Editing a minibinder against the copper homeostasis protein CutC homolog

The starting design is a 67-residue minibinder that lays its second strand alongside a strand of the target, the copper homeostasis protein CutC homolog from Sarcopterygii, and rests its first helix on the adjoining side chains. All structures and binding outcomes described here are computed, not measured.

Target sequence: MLTGMADSFLMEVCVDSLESAINAERGGAGRIELCSSLLEGGVTPSLGLLQVTKQSVKIPVFVMIRPRGGDFLYTDQEVEVMRADIKLAKANGADGIVFGVLTEDGRVDSELSAELLAESRPLPVTFHRGKLTFKSLFHMKIKSTGLEAASKMSQ

Starting design: MRRKRTKLIPMEFQTTDLKEIIKKVKETLRVRGIDPDKDGVIATIELVGNRAEVEVEYLTDDEDDED

A model of the two together, with the target as the first chain:
């Protein structure tokens, strides 16, 4: 085995408070997934929480973009909230974006996902379904065209 | 043009100690023949009460390389 690799294991911890973010970093987390109301599955965190968390930890902070609890079937107005929140997260120091959107039949909404991916550039994006209720996990391969989303690198 | 495949492994542990969770995740991967020190291993952890729900995502080299 060639030894060109430094450390390829990344622990990401989902947190909904400043204290938890600091504790996760102390516990060895390499990245934070920041949200609010984690007991309800997580929703978009306040900008204040984002700003102070970024000031308080050195590891990357990915921001959950989820306008409400419940399903992942958003109205056009809720999508507009997601777009605005992505813009605000980017302006306020987010290192990455986490979102998930589904169609009525439970499949990934690839068209809407592509729109939100475009809104998120140049930040790396992780597709997230919150607290999953499906037995079969799915994942969406998201290729960053022109931007390398290096999971072990942070800004 | 190279493609890597993403694999997902769900895990659950009866601890909220992050250092212990990392150790258990790495041991589980080794038992399955997966090198936890490979590029692209991400363990995403959610603490639920006294337990941890973990999803491990890793990249595997793929024989369908177009080179």
């Amino acid at each position: 085995m060639l030894t060109g690799m430094a450390d390829s294991f990344l622990m990401e911890v989902c947190v909904d408070s400043l204290e938890s973010a600091i504790n996760a970093e102390r516990g060895g987390a390499g990245r934070i997934e920041l949200c609010s109301s984690l007991l309800e599955g997580g929703v978009t965190p306040s900008l204040g929480l984002l700003q102070v968390t970024k000031q308080s930890v050195k590891i990357p902070v990915f921001v959950m973009i989820r306008p409400r609890g419940g399903d992942f079937l958003y109205t056009d107005q809720e999508v507009e909230v997601m777009r605005a929140d992505i813009k605000l997260a980017k302006a306020n120091g987010a290192d990455g974006i986490v979102f998930g959107v589904l169609t009525e039949d439970g499949r990934v909404d690839s068209e809407l996902s592509a729109e939100l991916l475009a809104e998120s550039r140049p930040l790396p994006v992780t597709f997230h379904r919150g607290k999953l209720t499906f037995k079969s996990l799915f994942h969406m391969k998201i290729k960053s065209t022109g931007l390398e989303a290096a999971s072990k690198m942070s800004q | 043009m190279r493609r890597k495949r993403t694999k997902l492994i769900p895990m659950e542990f009866q601890t909220t100690d992050l250092k212990e969770i990392i150790k258990k995740v790495k041991e589980t991967l080794r038992v399955r023949g997966i090198d936890p020190d490979k590029d692209g291993v991400i363990a995403t952890i959610e603490l639920v009460g006294n337990r941890a729900e973990v999803e491990v995502e890793y990249l595997t080299d793929d024989e369908d390389d177009e080179d």

The strands pair through backbone hydrogen bonds, from binder Val41, Ala43 and Ile45 to target Ser8, Leu10, Glu12 and Cys14. Binder Ile22, Val25, Lys26, Val41 and Ala43 gather around target Phe9, while binder Leu18 reaches a target helix. At one end of the paired strands, a binder loop meets target Ser8; at the other, binder Glu46 lies against target Leu38. This is the initial working design, and each variant builds on whichever design is best so far.

The first variant puts tyrosine in place of Arg3, glycine in place of Thr44 and threonine in place of Glu55. Of these binder residues, only Thr44 has a consistent partner, hydrogen bonding to target Glu12. Together the edits probably make little difference to predicted binding, and none is kept. The binder shifts, with Gly44 just grazing target Glu12, Tyr3 brushing target Lys143 and Thr55 finding no lasting contact. The effects of the individual edits cannot be separated here.

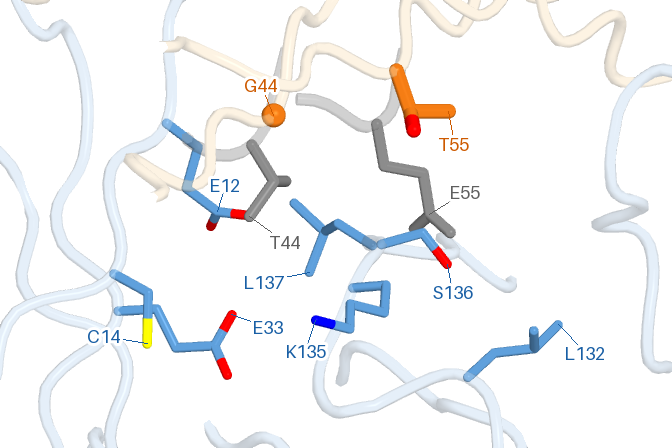
Glycine in place of Thr44 and threonine in place of Glu55, with old side chains gray, new ones orange, and target residues including Glu12, Cys14 and Glu33 blue. Dashes in these pictures mark polar contacts in a single prediction; the description keeps to bonds found in a majority of the models.

Next comes phenylalanine in place of Leu18, the binder helix residue that nestles against target Met11, Val13, Ala24 and Gly27. With the binder modified this way, its predicted affinity falls. No reliable bound arrangement emerges; a rigid aromatic ring may be too bulky for a spot so close to the target helix.

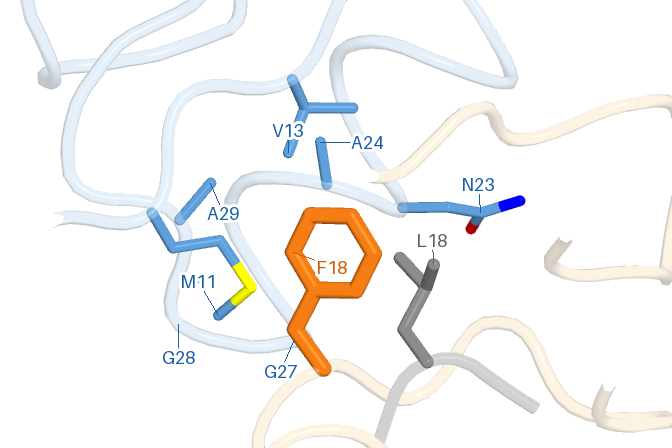
Phenylalanine in place of Leu18, with target Met11, Val13, Ala24 and Gly27.

Glutamine in place of Ala43 alters the middle of the binder's pairing strand, where alanine touches target Phe9 and shares backbone hydrogen bonds with target Leu10 and Glu12. Swapped into the working design, it impairs modelled binding. The binder's placement becomes uncertain, plausibly because a long polar side chain fits poorly where a methyl group met the ring.

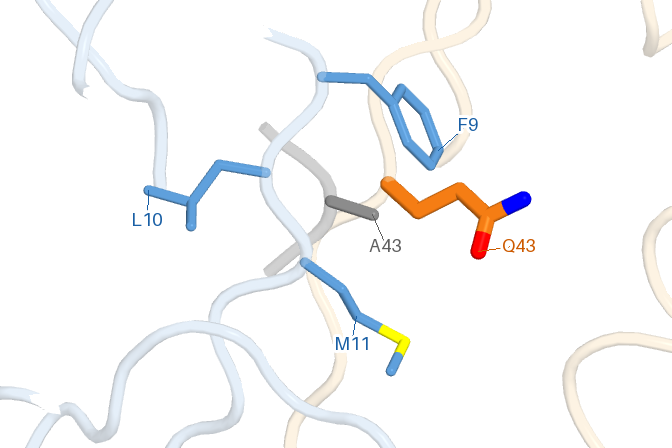
Glutamine in place of Ala43, with target Phe9, Leu10 and Met11.

Binder Lys26 also leans on target Phe9, from the helix. When tyrosine is introduced in place of Lys26, the complex is predicted to be weaker. There is no dependable structure to inspect, but lysine's flexible hydrocarbon stem may follow the target ring more easily than a second ring can.

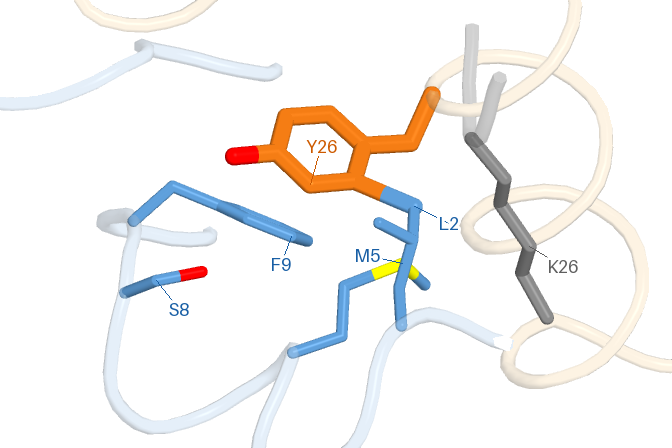
Tyrosine in place of Lys26, with target Leu2, Met5, Ser8 and Phe9.

Aspartate in place of Glu46 shortens the binder strand residue that touches target Leu38, while preserving its charge. The computed result is that this probably impairs binding. The binder has no clear seat on the target, and lost reach toward that leucine is one possible cause.

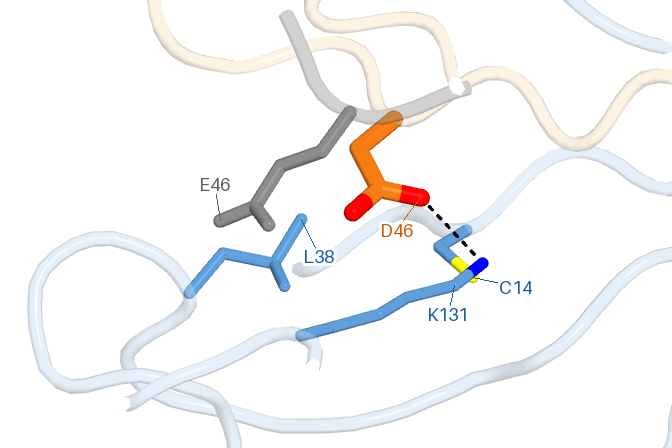
Aspartate in place of Glu46, with target Cys14, Leu38 and Lys131.

On the binder's first strand, valine in place of Leu8 trims a side chain that only skims target Phe138. Through this edit, the binder's expected affinity drops. The complex is no longer well defined, and so faint an original contact does not explain why.

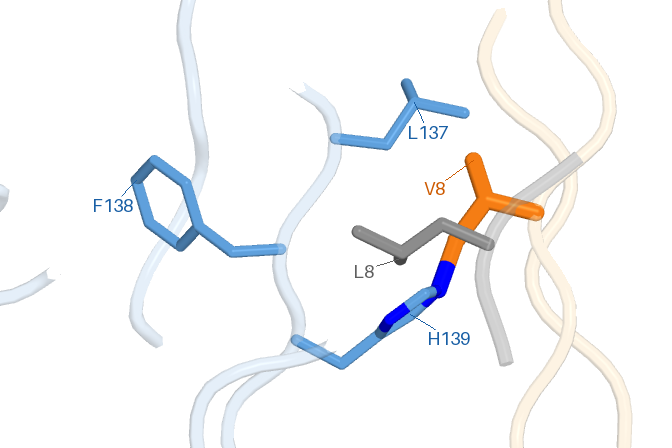
Valine in place of Leu8, with target Leu137, Phe138 and His139.

Arginine in place of Glu46 lengthens the binder side chain beside target Leu38 and reverses its charge. Placed in the working design, it greatly boosts predicted binding, and it is carried forward. The binder repositions, and Arg46 lies against target Cys14. Since the shorter aspartate does worse than glutamate, reach may matter here. Positive charge may also suit a region containing target Glu12 and Glu33, although no salt bridge appears for Arg46 in this variant.

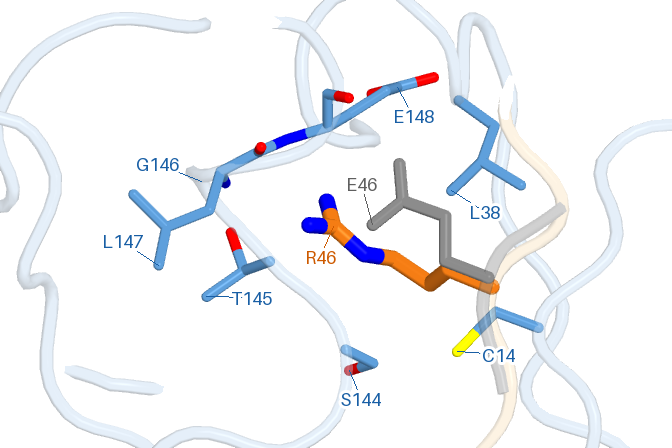
Arginine in place of Glu46, with target Cys14, Leu38 and Ser144 through Glu148.

Binder Thr44, on the pairing strand, now both hydrogen bonds to target Glu12 and rests against it. When glutamine is introduced in place of Thr44, the modelled complex is far weaker. Yet Gln44 hydrogen bonds to target Glu12 and Glu33 and touches target Cys14, and the shifted binder gains a salt bridge from its Glu57 to target Arg129. These contacts do not account for the loss. Perhaps threonine, which branches next to the backbone and favors strands, holds this segment in better shape.

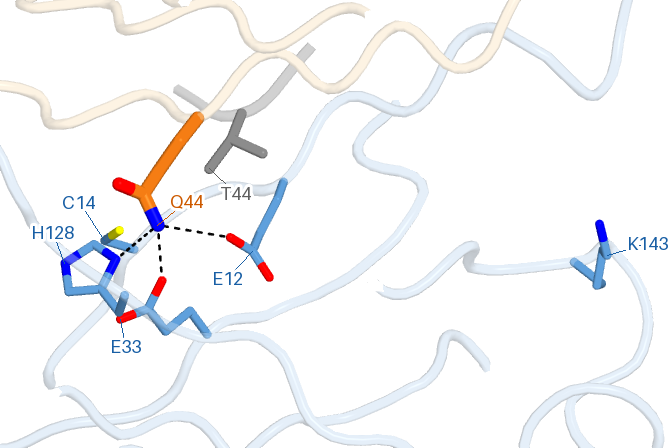
Glutamine in place of Thr44, with target Glu12, Cys14 and Glu33.

Methionine in place of Val25 changes another binder helix residue that presses on target Phe9. Going by the prediction, it probably impairs binding severely. No convincing docked arrangement remains, and the longer side chain may overfill the space around the ring.

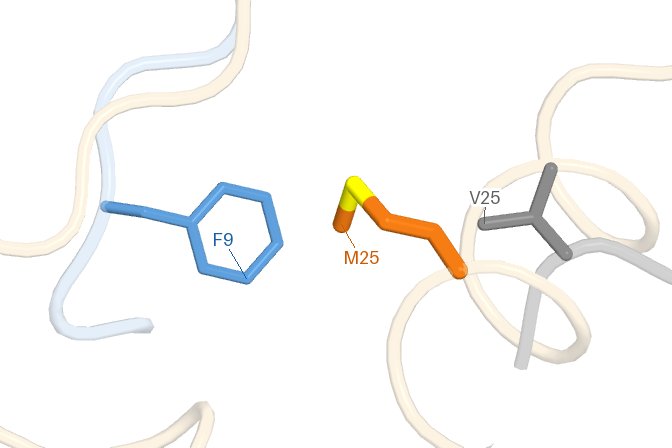
Methionine in place of Val25, with target Phe9.

Another variant combines valine in place of Pro36, glutamate in place of Ala43 and tryptophan in place of Glu55. In the binder, the loop proline lightly touches target Ser8 and Phe9, the alanine pairs with the target strand beside Phe9, and Glu55 has no regular partner. So modified, the binder's computed affinity falls sharply. Its position on the target is unresolved. A charge beside the ring is a reasonable suspect, given the earlier glutamine result there, but no single edit can be blamed.

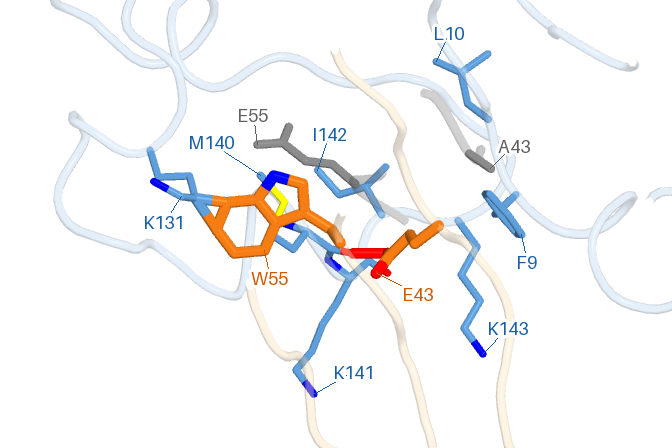
Glutamate in place of Ala43 and tryptophan in place of Glu55, with target Phe9, Leu10, Lys131 and Met140 through Lys143.

Glycine in place of the binder's own Glu12 comes together with threonine in place of Ile42 and phenylalanine in place of Ile45. That glutamate makes no stable contact, whereas Ile42 touches target Leu10 and Ile45 touches target Met11. Swapped into the working design, the trio greatly impairs predicted binding. Phe45 keeps the backbone pairing and meets target Met11 and Val13, Thr42 stays on target Leu10, and Gly12 grazes target Leu147. As the binder moves, its Leu18 reaches target Ala29 and its Arg46 forms a salt bridge with target Glu33. Crowding by the ring or a strand loosened by glycine could outweigh these gains.

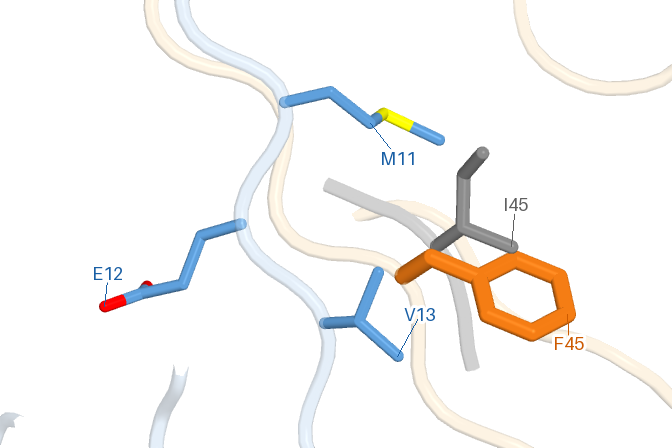
Phenylalanine in place of Ile45, with target Met11, Glu12 and Val13.

Glycine in place of Thr44 now appears alone, removing the binder side chain that bonds to target Glu12. When it is introduced, the complex is expected to be much weaker. The binder cannot be placed with confidence, perhaps because it loses both that bond and some strand rigidity. The same edit is tolerated in the first variant, so its cost seems to depend on context, whether the accompanying edits or the residue at binder position 46.

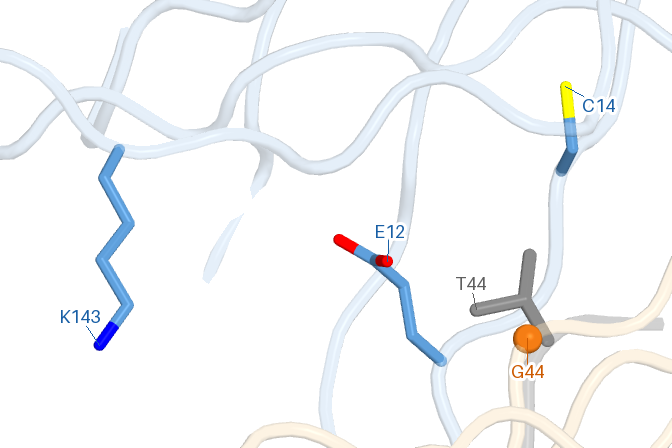
Glycine in place of Thr44, with target Glu12, Cys14 and Lys143.

Tryptophan in place of Glu57 changes a residue on the binder's third strand that has no persistent target contact. It probably leaves modelled binding about the same, and it is not kept. Trp57 settles against target Arg129, while the binder shifts and its Asp37 loses a backbone hydrogen bond to target Ser8. The gain and loss may cancel.

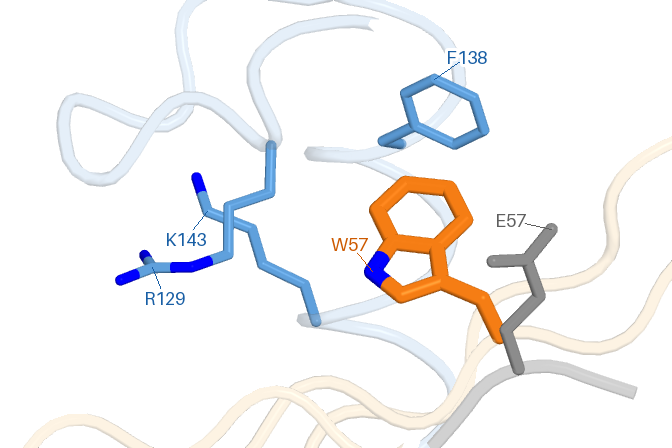
Tryptophan in place of Glu57, with target Arg129, Phe138 and Lys143.

Valine in place of Ile45 takes one carbon from the binder residue that sits on target Met11 and pairs with target Glu12 and Cys14. Through this edit, predicted affinity rises, and valine joins the working design. Val45 retains those contacts, and as the binder resettles, its Asp39 gains a hydrogen bond to target Ser8 while its Arg46 leaves target Cys14. A smaller branched side chain may let the strands fit more comfortably, consistent with the poor showing of the variant carrying phenylalanine here.

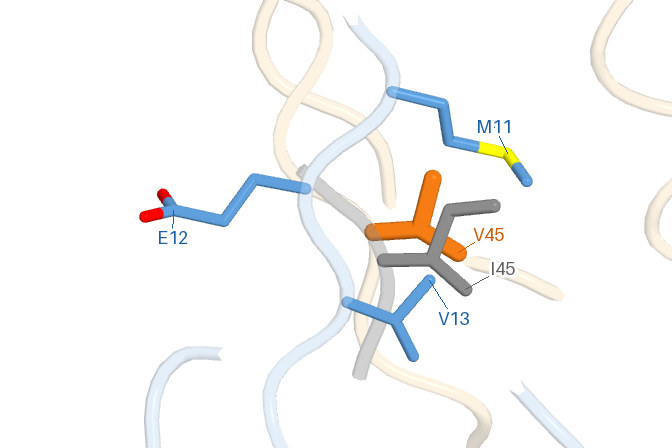
Valine in place of Ile45, with target Met11, Glu12 and Val13.

Isoleucine in place of Leu8 revisits a binder position that at this stage has no steady hold on the target. Put into the working design, it does not appreciably alter computed binding, and leucine stays. Isoleucine finds no partner either, which may be why the exchange matters little.

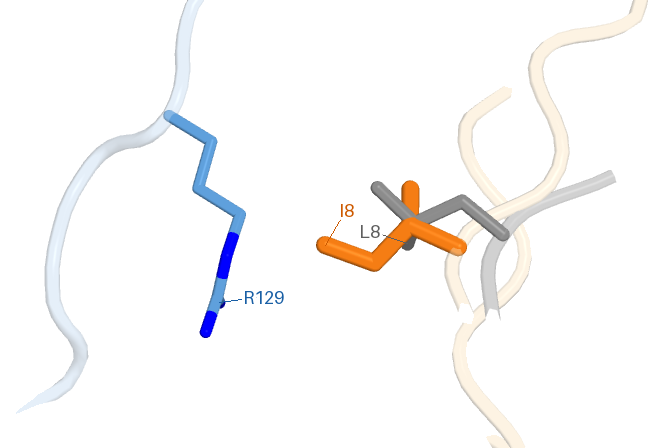
Isoleucine in place of Leu8, with target Arg129.

The next variant has glutamate in place of Lys7, glutamine in place of Ile22 and proline in place of Gly40. In the binder, Lys7 lacks a regular contact, Ile22 lies on target Phe9 and Met11, and the loop residue Gly40 brushes target Ser8. When these edits are introduced, the predicted complex is tighter, and all are carried forward. Gln22 keeps only the Phe9 contact, while Glu7 and Pro40 touch no more than their predecessors. The binder shifts, gaining backbone hydrogen bonds from its Pro36 and Val41 to target Ser8, and contact between its Val45 and target Val13. Binder Asp37 escapes the like charge of target Asp7, although binder Lys26 loses a salt bridge to that residue and binder Asp39 loses its hydrogen bond to target Ser8. Proline may steady the loop, but the credit belongs to the set.

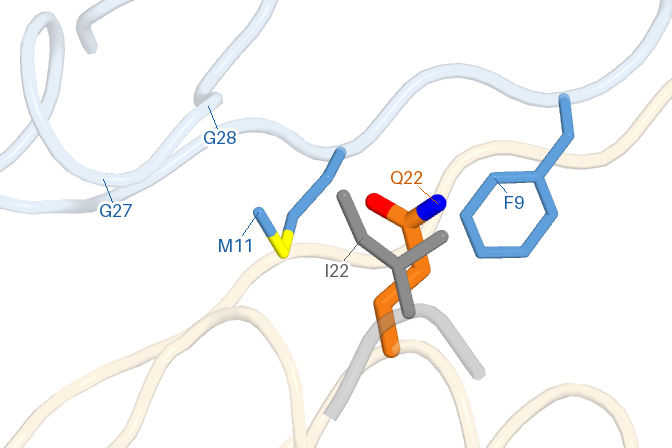
Glutamine in place of Ile22, with target Phe9, Met11, Gly27 and Gly28.

Valine in place of Ile42 shortens the binder strand residue lying on target Leu10. It probably makes no real difference to predicted binding, and it is not adopted. Val42 still reaches that leucine, which may suffice, though binder Val45 loses touch with target Val13.

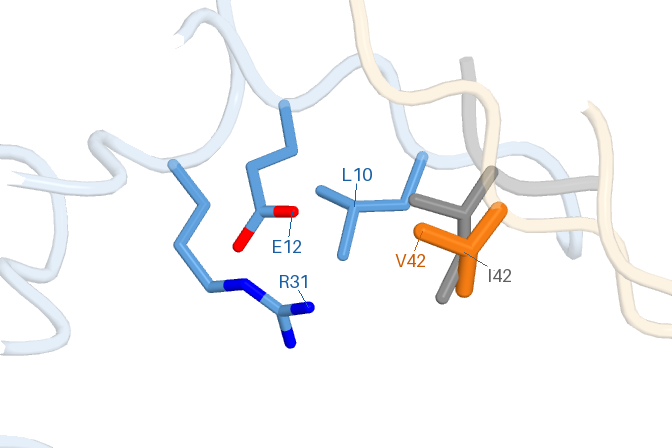
Valine in place of Ile42, with target Leu10, Glu12 and Arg31.

The best design overall carries glutamate in place of Lys7, glutamine in place of Ile22, proline in place of Gly40, valine in place of Ile45 and arginine in place of Glu46. It is predicted to bind far better than the starting design, with a confidently modelled interface.

Final design: MRRKRTELIPMEFQTTDLKEIQKKVKETLRVRGIDPDKDPVIATVRLVGNRAEVEVEYLTDDEDDED

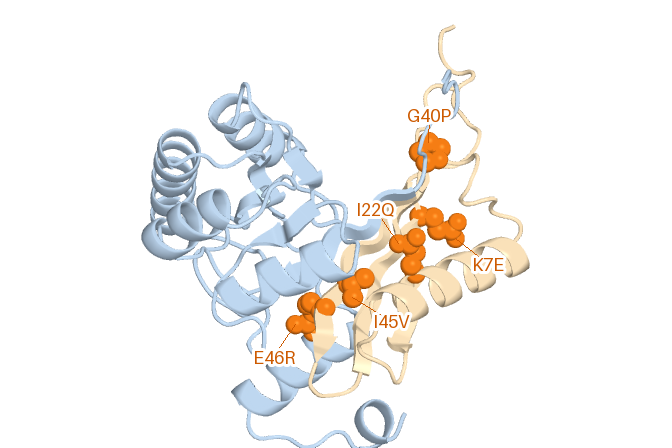
The whole final complex, with the target pale blue, the binder pale orange and side chains that differ from the start as orange spheres.

For this target, the predictions favor a binder strand that pairs with target Ser8 through Cys14 and carries mostly compact side chains: valine at 41, isoleucine or valine at 42, alanine at 43, threonine at 44 facing target Glu12, and valine at 45 against target Met11 and Val13. At binder position 46 they strongly prefer arginine, which finishes against target Cys14 and Leu38, to either acidic residue. The preceding binder loop, from Pro36 to Asp39, offers backbone hydrogen bonds to target Ser8.

On the binder helix, the favored arrangement has Leu18 against target Val13, Ala24 and Gly27, with Val25 and Lys26 around target Phe9, joined by Gln22, which is tested only in combination. Binder Leu8 and Glu55 end up touching target Arg129 and Lys131, though neither contact is shown to help. The predictions argue against extra bulk at binder positions 18, 25, 26 and 43, glycine or glutamine at 44, and valine at 8. Above all they favor a snug fit along the paired strands and around target Phe9, since added contacts alone do not reliably improve modelled binding.